# A nanobody against a streptococcal immunity protein

The target is the Immunity protein 40 domain-containing protein from Streptococcus.

Target sequence: MELGKFNFENRGQSLAELGVASYAYTYQDMLAYIDWIELKKFMILGGDVYVERDGGLELTYDSWYYSPKNNDSDLLQSISVAKDYINQYVDSNGKHFYFTVVTSE

Starting nanobody, numbered sequentially along the chain: QVQLQESGGGLVQAGGSLRLSCTTSGFPISSASVSWFRQAPGEEREFVGAINGVLDITDYADSVKGRFTISRDNAKNTFYLQMNSLKTEDTAVYYCARRKGFALGAETYVWGQGTQVTVSS

Predicted structure:
């Protein structure tokens, strides 16, 4: 089974109009993308939250980052911090937001 | 759209305490990450500490660790910097800041106007 070949670019909303060469994803798609990132053994360095306004994405100025401990646990802890942030964000604010992450790769 | 305003600065004797406030507008602060910086005359702006969004995980510069505490009051849309055991070298203009976007570049912040803290011996 080729889980690592899943093309998340077709599932996201492009951030190119904001000058970011990446995609933003809904809550469920972002959780799936994070699982794929973990499978690929990448760290998540941080991320941003967007809201849809007037047919486009707008920054919320809500972001998070991972503070490295510079040890072997950093990979899994960066994944955990990202998931915890996103889950608590949705619990507090609802599911109608979009998320992007910046990975080590 | 996001605006920040610091308050609570002033003159305090060494060993004393002050609490700075940072009020924000825009989205509710329960999900916000906020950083505090300071700048002494003739020096570069220096990181003081940060609180990481909904997680309430805090980070501090070594120079203030154990003396400064960041907290928030979601009902008032306010972050606090509690400064204890103040030293003359803590004299600076203190700024609160929010990151515009992590993916936009790590150094891009929205800044408040700053509040002066002066610690006398």
């Amino acid at each position: 089974m080729e889980l690592g070949k899943f093309n998340f670019e077709n599932r996201g909303q492009s951030l190119a109009e904001l000058g970011v060469a990446s995609y933003a994803y809904t809550y469920q798609d972002m959780l799936a993308y994070i699982d794929w990132i973990e499978l690929k053994k990448f760290m998540i360095l941080g991320g941003d939250v967007y809201v849809e306004r007037d047919g486009g994405l707008e920054l919320t100025y809500d972001s998070w980052y991972y503070s490295p401990k510079n040890n072997d646990s950093d990979l899994l802890q960066s994944i955990s911090v990202a998931k915890d942030y996103i889950n608590q964000y949705v619990d507090s604010n609802g599911k109608h937001f979009y998320f992007t992450v910046v990975t080590s790769e | 759209q996001v605006q920040l305003q610091e308050s609570g600065g002033g003159l305090v004797q060494a060993g004393g305490s002050l609490r700075l406030s940072c009020t924000t507008s825009g989205f509710p602060i329960s999900s916000a990450s906020v950083s505090w910086f300071r700048q002494a005359p003739g020096e570069e702006r220096e990181f003081v500490g940060a609180i990481n969004g909904v997680l309430d995980i805090t980070d501090y510069a070594d120079s203030v660790k154990g003396r400064f505490t960041i907290s928030r009051d979601n009902a008032k849309n306010t972050f606090y910097l509690q400064m204890n055991s103040l030293k003359t070298e803590d004299t600076a203009v203190y700024y609160c800041a929010r990151r515009k976007g992590f993916a936009l570049g790590a150094e891009t912040y929205v800044w408040g106007q700053g509040t002066q803290v002066t610690v006398s011996s």

None of these binders has been made or assayed; their structures and binding effects are all predictions.

## The CDR2 and CDR3 loops

What does V54T + A103L do to the starting design? The binder's Val54 rests against target Tyr85, Gln88 and Tyr89 on a helix, while its Ala103 makes a backbone hydrogen bond to target Asp48.

Computed binding goes down, so the starting design remains the incumbent, the best so far. The mutant has no reliable bound model. Added polarity at 54 or added bulk at 103 could be responsible, but the two cannot be separated.

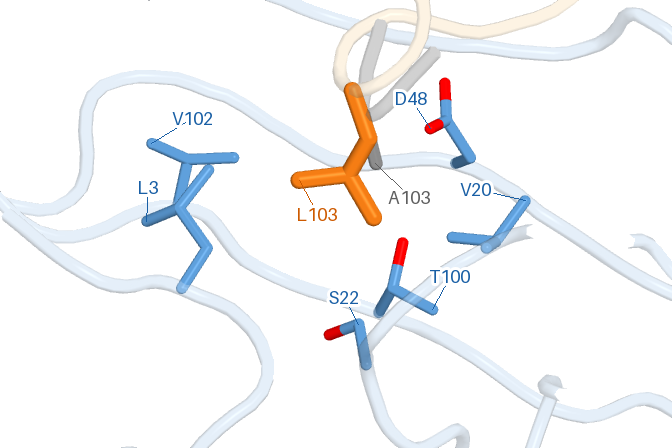
A103L is shown near target Val20, Asp48 and Val102, with the old side chain gray, the new one orange and target residues blue. Only one of the repeated predictions is pictured each time, with dashes for its possible hydrogen bonds; the text counts only contacts that most of the models share.

Does D59E matter, given that the binder's Asp59 only grazes target Tyr65 and Ser67?

Predicted affinity is about the same, and the incumbent stays. Keeping the negative charge may make the longer side chain tolerable, although the mutant's placement is too uncertain to show its contacts.

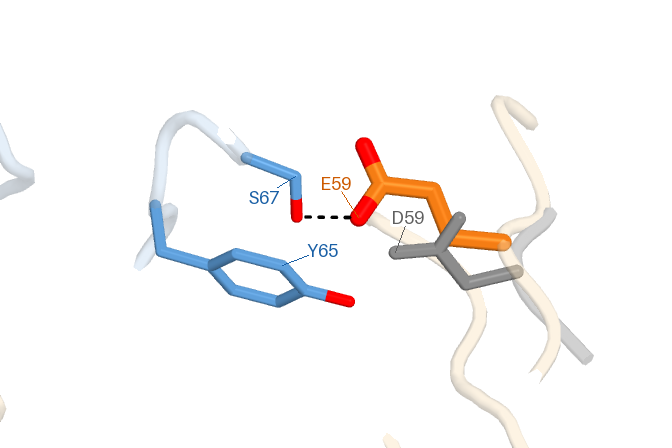
D59E is shown with target Tyr65 and Ser67.

How does D59W + K100Y + F102Y fare? Besides the lightly engaged Asp59, it replaces the binder's Lys100, which lies against target Tyr61, and its Phe102. That ring nestles among target Leu45, Gly46, Gly47, Tyr65 and Val102, while the residue's backbone bonds to target Asp48.

The combination is computed to be unfavorable and is dropped. No dependable complex emerges. An extra hydroxyl may fit poorly in the largely nonpolar site around Phe102, but either of the other swaps could also be the cause.

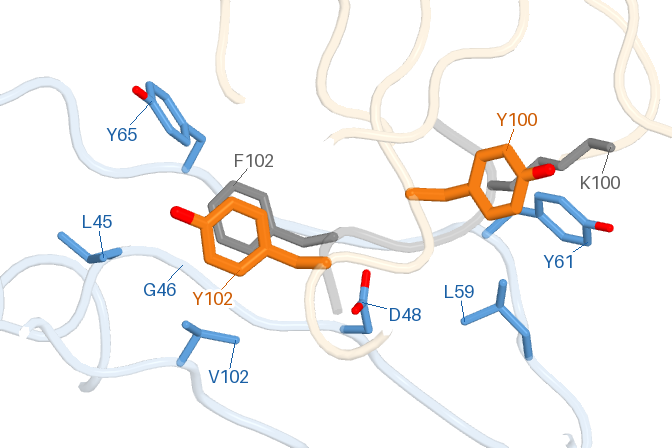
F102Y and K100Y are shown with target residues including Leu45, Tyr61, Tyr65 and Val102.

## CDR1 beside the target's Tyr89

What follows from S31T, which adds a methyl group where the binder's Ser31 leans on target Tyr89?

Predicted affinity rises, and this mutant becomes the incumbent. Thr31 keeps the tyrosine contact and gains a hydrogen bond to target Asp62. Its branched side chain probably holds the hydroxyl toward the carboxylate while offering carbon surface to the ring.

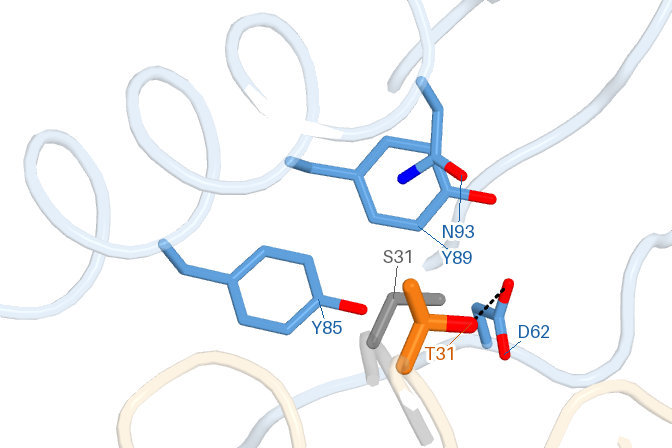
S31T is shown with target Asp62, Tyr85, Tyr89 and Asn93.

And T31N, which puts an amide where the binder's Thr31 meets target Asp62 and Tyr89?

Computed binding goes down, so Thr31 stays. The mutant cannot be placed with confidence. Asparagine can also donate hydrogen bonds, which suggests that this position depends on shape and reach as well as polarity.

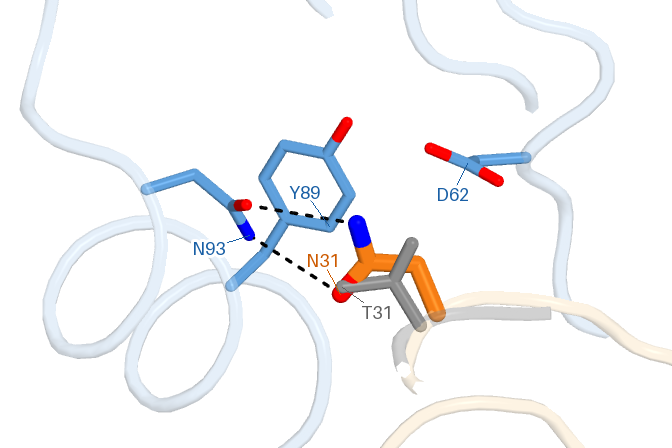
T31N is shown with target Asp62, Tyr89 and Asn93.

## CDR2 and CDR3 along the target's tyrosines

What comes of N52Q + K100L? In the incumbent, the binder's Asn52 touches target Tyr85, and its Lys100 lies along target Tyr61.

The pair is computed to be favorable, and both swaps carry forward. Gln52 now rests against target Tyr65 and hydrogen-bonds to its backbone, while Leu100 keeps the Tyr61 contact. Elsewhere, binder Leu55 gains contact with target Gln88, binder Asp59 loses a hydrogen bond to target Ser67, and binder Leu104 leaves target Val20. Glutamine's longer reach may help, as may a nonpolar leucine beside an aromatic ring, but neither swap is tried alone.

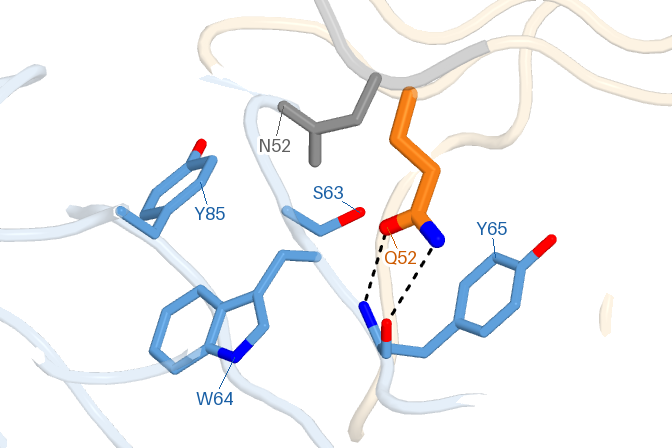
N52Q is shown with target Ser63, Trp64, Tyr65 and Tyr85.

Does I57T make a difference where the binder's Ile57 just brushes target Val81?

Computed binding holds about level, and the swap is not kept. Thr57 has no lasting contact with the target. Binder Asp59 regains its bond to target Ser67, while binder Leu55 loses target Gln88. So light a touch at 57 apparently contributes little.

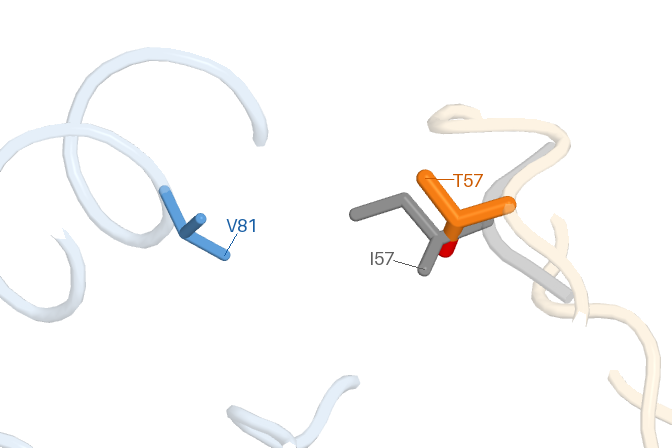
I57T is shown with target Val81.

What happens with V54S, where the binder's Val54 now sits against target Tyr85 and Gln88?

Predicted affinity falls sharply, and valine stays. No trustworthy bound arrangement is found, but this time the loss belongs to position 54 alone. Valine's methyl groups probably cover the helix surface in a way that the smaller, polar serine cannot.

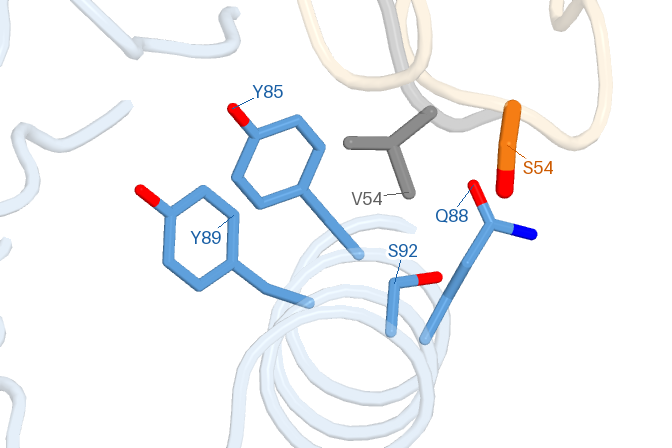
V54S is shown with target Tyr85, Gln88, Tyr89 and Ser92.

## Along CDR3

How does L100W compare, with a large ring replacing the binder's Leu100 against target Tyr61?

Predicted affinity is essentially unchanged, so the incumbent keeps leucine. Trp100 touches the same tyrosine and finds no new partner. Leucine may already supply as much nonpolar surface as this spot can use.

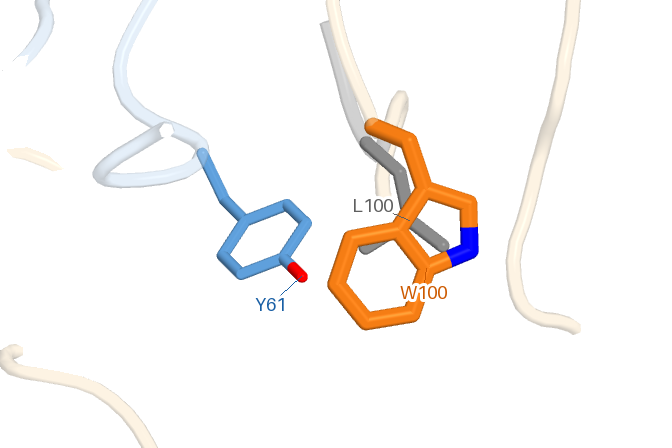
L100W is shown with target Tyr61.

What about G101S? The binder's Gly101, which lacks a side chain, makes only glancing contact with target Asp48 and Ser63.

Computed binding goes up, making this mutant the incumbent. Ser101 hydrogen-bonds to target Asp48 and fits against target Leu59. The bond from binder Asp59 to target Ser67 returns, as does the contact between binder Leu104 and target Val20. A small hydroxyl group suits the nearby carboxylate, and replacing flexible glycine may also steady the loop.

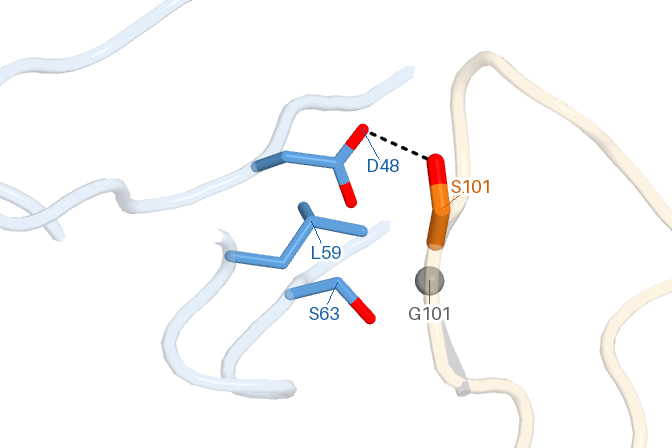
G101S is shown with target Asp48, Leu59 and Ser63.

Is there any effect from T108S, when the binder's Thr108 has no persistent target contact?

Computed binding hardly moves, and threonine is retained. Ser108 is likewise unengaged, so the missing methyl probably matters little. The bond between binder Asp59 and target Ser67 disappears without an evident cost.

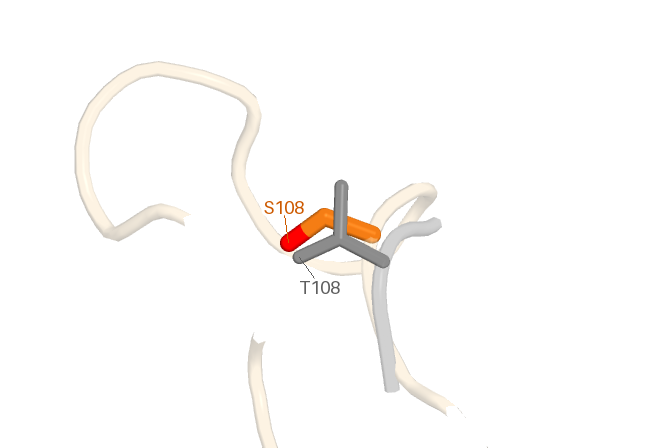
T108S is shown with no target residue close enough to draw.

## The rim of the interface

What does a negative charge do in I57E? In the current incumbent, the binder's Ile57 is seated against target Val81.

The swap is computed to be unfavorable and is discarded. Glu57 makes no stable contact. Threonine also gives up Val81 in an earlier incumbent without a penalty, so lost packing may not be the whole explanation. The charge could be unwelcome near a helix that carries target Asp84.

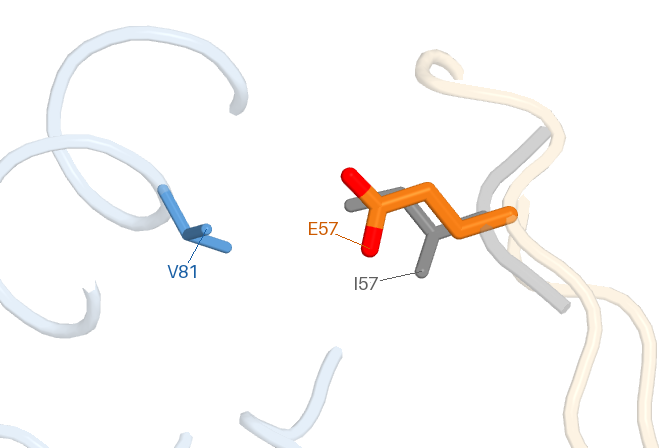
I57E is shown with target Val81.

Where does G53V + I57T + E107D lead? The binder's Gly53 skims target Tyr85, its Ile57 touches target Val81, and its Glu107 has no regular partner on the target.

Predicted affinity rises, and all three swaps enter the incumbent. None of the new residues holds a steady target contact, and binder Leu55 loses target Gln88, so the contacts do not explain the gain. An effect on loop shape is possible, but no single swap can take the credit.

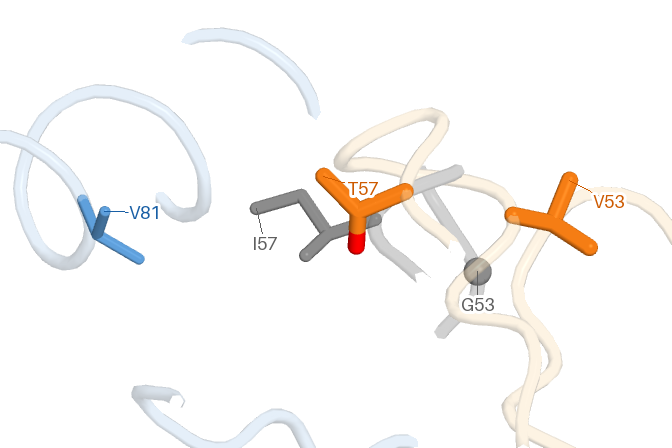
I57T and G53V are shown with target Val81.

## The target's helix face and the Asp48 region

How do the larger side chains of V54Q + L104F fare? The binder's Val54 meets target Tyr85 and Gln88, and its Leu104 meets target Val20.

Computed binding goes down, leaving the incumbent in place. Gln54 keeps both helix contacts and adds a hydrogen bond to the backbone of target Gln88, while Phe104 reaches target Leu59 as well as Val20. However, binder Ser33 loses its bond to the backbone of target Ser63, and binder Ser101 and Ala103 lose their packing against target Leu59 and Val20, respectively. The extra bulk may win local contacts by disturbing the fit elsewhere.

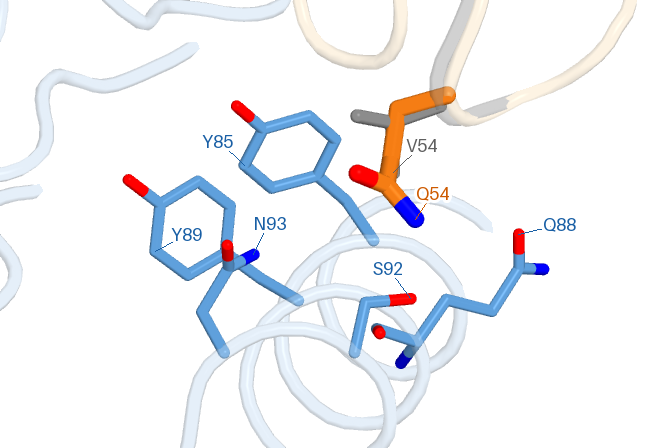
V54Q is shown with target Tyr85, Gln88, Tyr89, Ser92 and Asn93.

What is the result of T31L + A32G + V54F? The binder's Thr31 bonds to target Asp62 and touches target Tyr89, its Ala32 lightly meets Asp62, and its Val54 rests on target Tyr85 and Gln88.

Predicted affinity falls steeply, and the mutant is set aside. Phe54 spreads across target Tyr85, Gln88, Tyr89 and Ser92, but Leu31 and Gly32 have no lasting contacts, and binder Ser33 loses its bond to target Ser63. CDR1 seems to disengage, whether through its own swaps or because the large ring props it away.

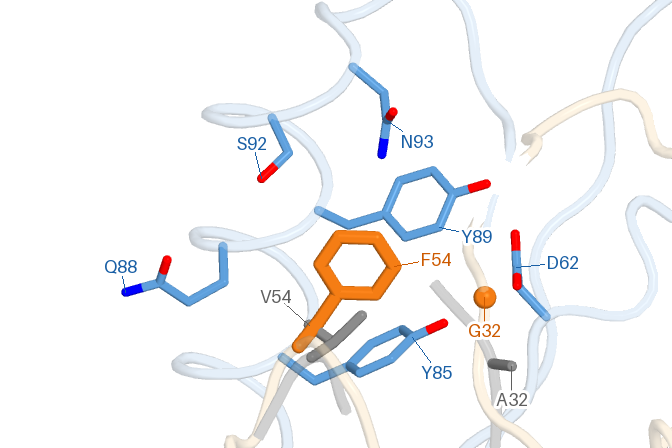
V54F and A32G are shown with target residues including Asp62, Tyr85, Gln88 and Tyr89.

What does Q52P + S101L do? The binder's Gln52 lies against target Tyr65 and bonds to its backbone, while its Ser101 bonds to target Asp48 and touches target Leu59.

The pair is computed to be strongly unfavorable, and the incumbent stands. The bound structure is too uncertain to read. Neither new side chain can form hydrogen bonds; proline may also distort CDR2, and leucine may crowd target Asp48. Their shares of the loss are unknown.

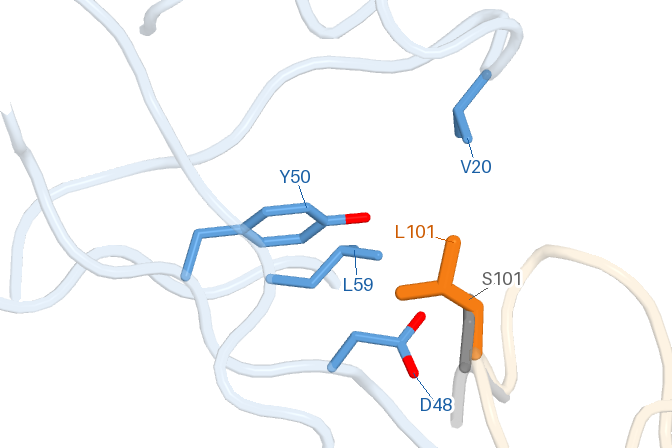
S101L is shown with target Val20, Asp48, Tyr50 and Leu59.

## The whole interface

Which design comes out best overall? It carries S31T + N52Q + G53V + I57T + K100L + G101S + E107D. Its predicted binding is far better than that of the start, and its interface is modelled with confidence.

Final sequence: QVQLQESGGGLVQAGGSLRLSCTTSGFPISTASVSWFRQAPGEEREFVGAIQVVLDTTDYADSVKGRFTISRDNAKNTFYLQMNSLKTEDTAVYYCARRLSFALGADTYVWGQGTQVTVSS

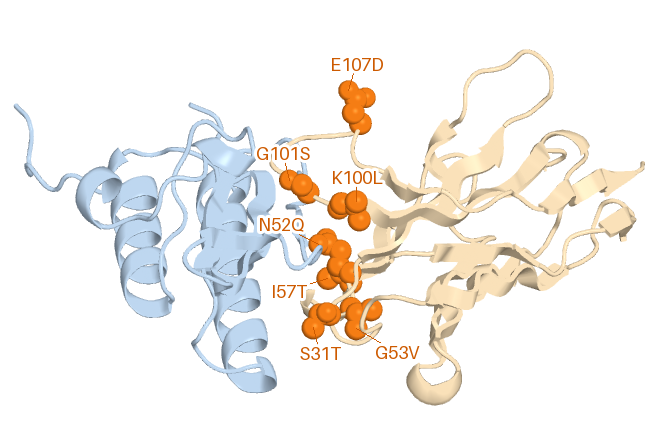
The final complex is shown with the target pale blue, the binder pale orange and the side chains that differ from the start as orange spheres.

So what does this target want from a binder?

In CDR3, the predictions favor a small hydrogen-bond donor, serine, at 101 facing target Asp48, which also bonds to the backbone of binder Phe102 and Ala103. The best design keeps the Phe102 ring over the target's Leu45 to Gly47 strand, and nonpolar Ala103 and Leu104 against target Val20. Binder Arg98 forms a salt bridge with target Asp62 and engages target Tyr61, whose ring is served about equally by leucine or tryptophan at binder position 100.

In CDR1, they favor Thr31 between target Asp62 and Tyr89, with binder Ser33 bonded to the backbone of target Ser63. In CDR2, they favor compact, nonpolar Val54 on the target helix, alongside binder Leu55. The binder's polar Gln52 and Asp59 both engage target Tyr65, though glutamine's benefit is seen only together with Leu100.

The predictions argue against asparagine at binder position 31, glutamate at 57 and especially serine at 54. Combinations that enlarge Val54, or that remove the hydrogen-bonding side chains at 31, 52 and 101, also fare poorly. They favor preserving the fit of all three loops over adding contacts at any one position.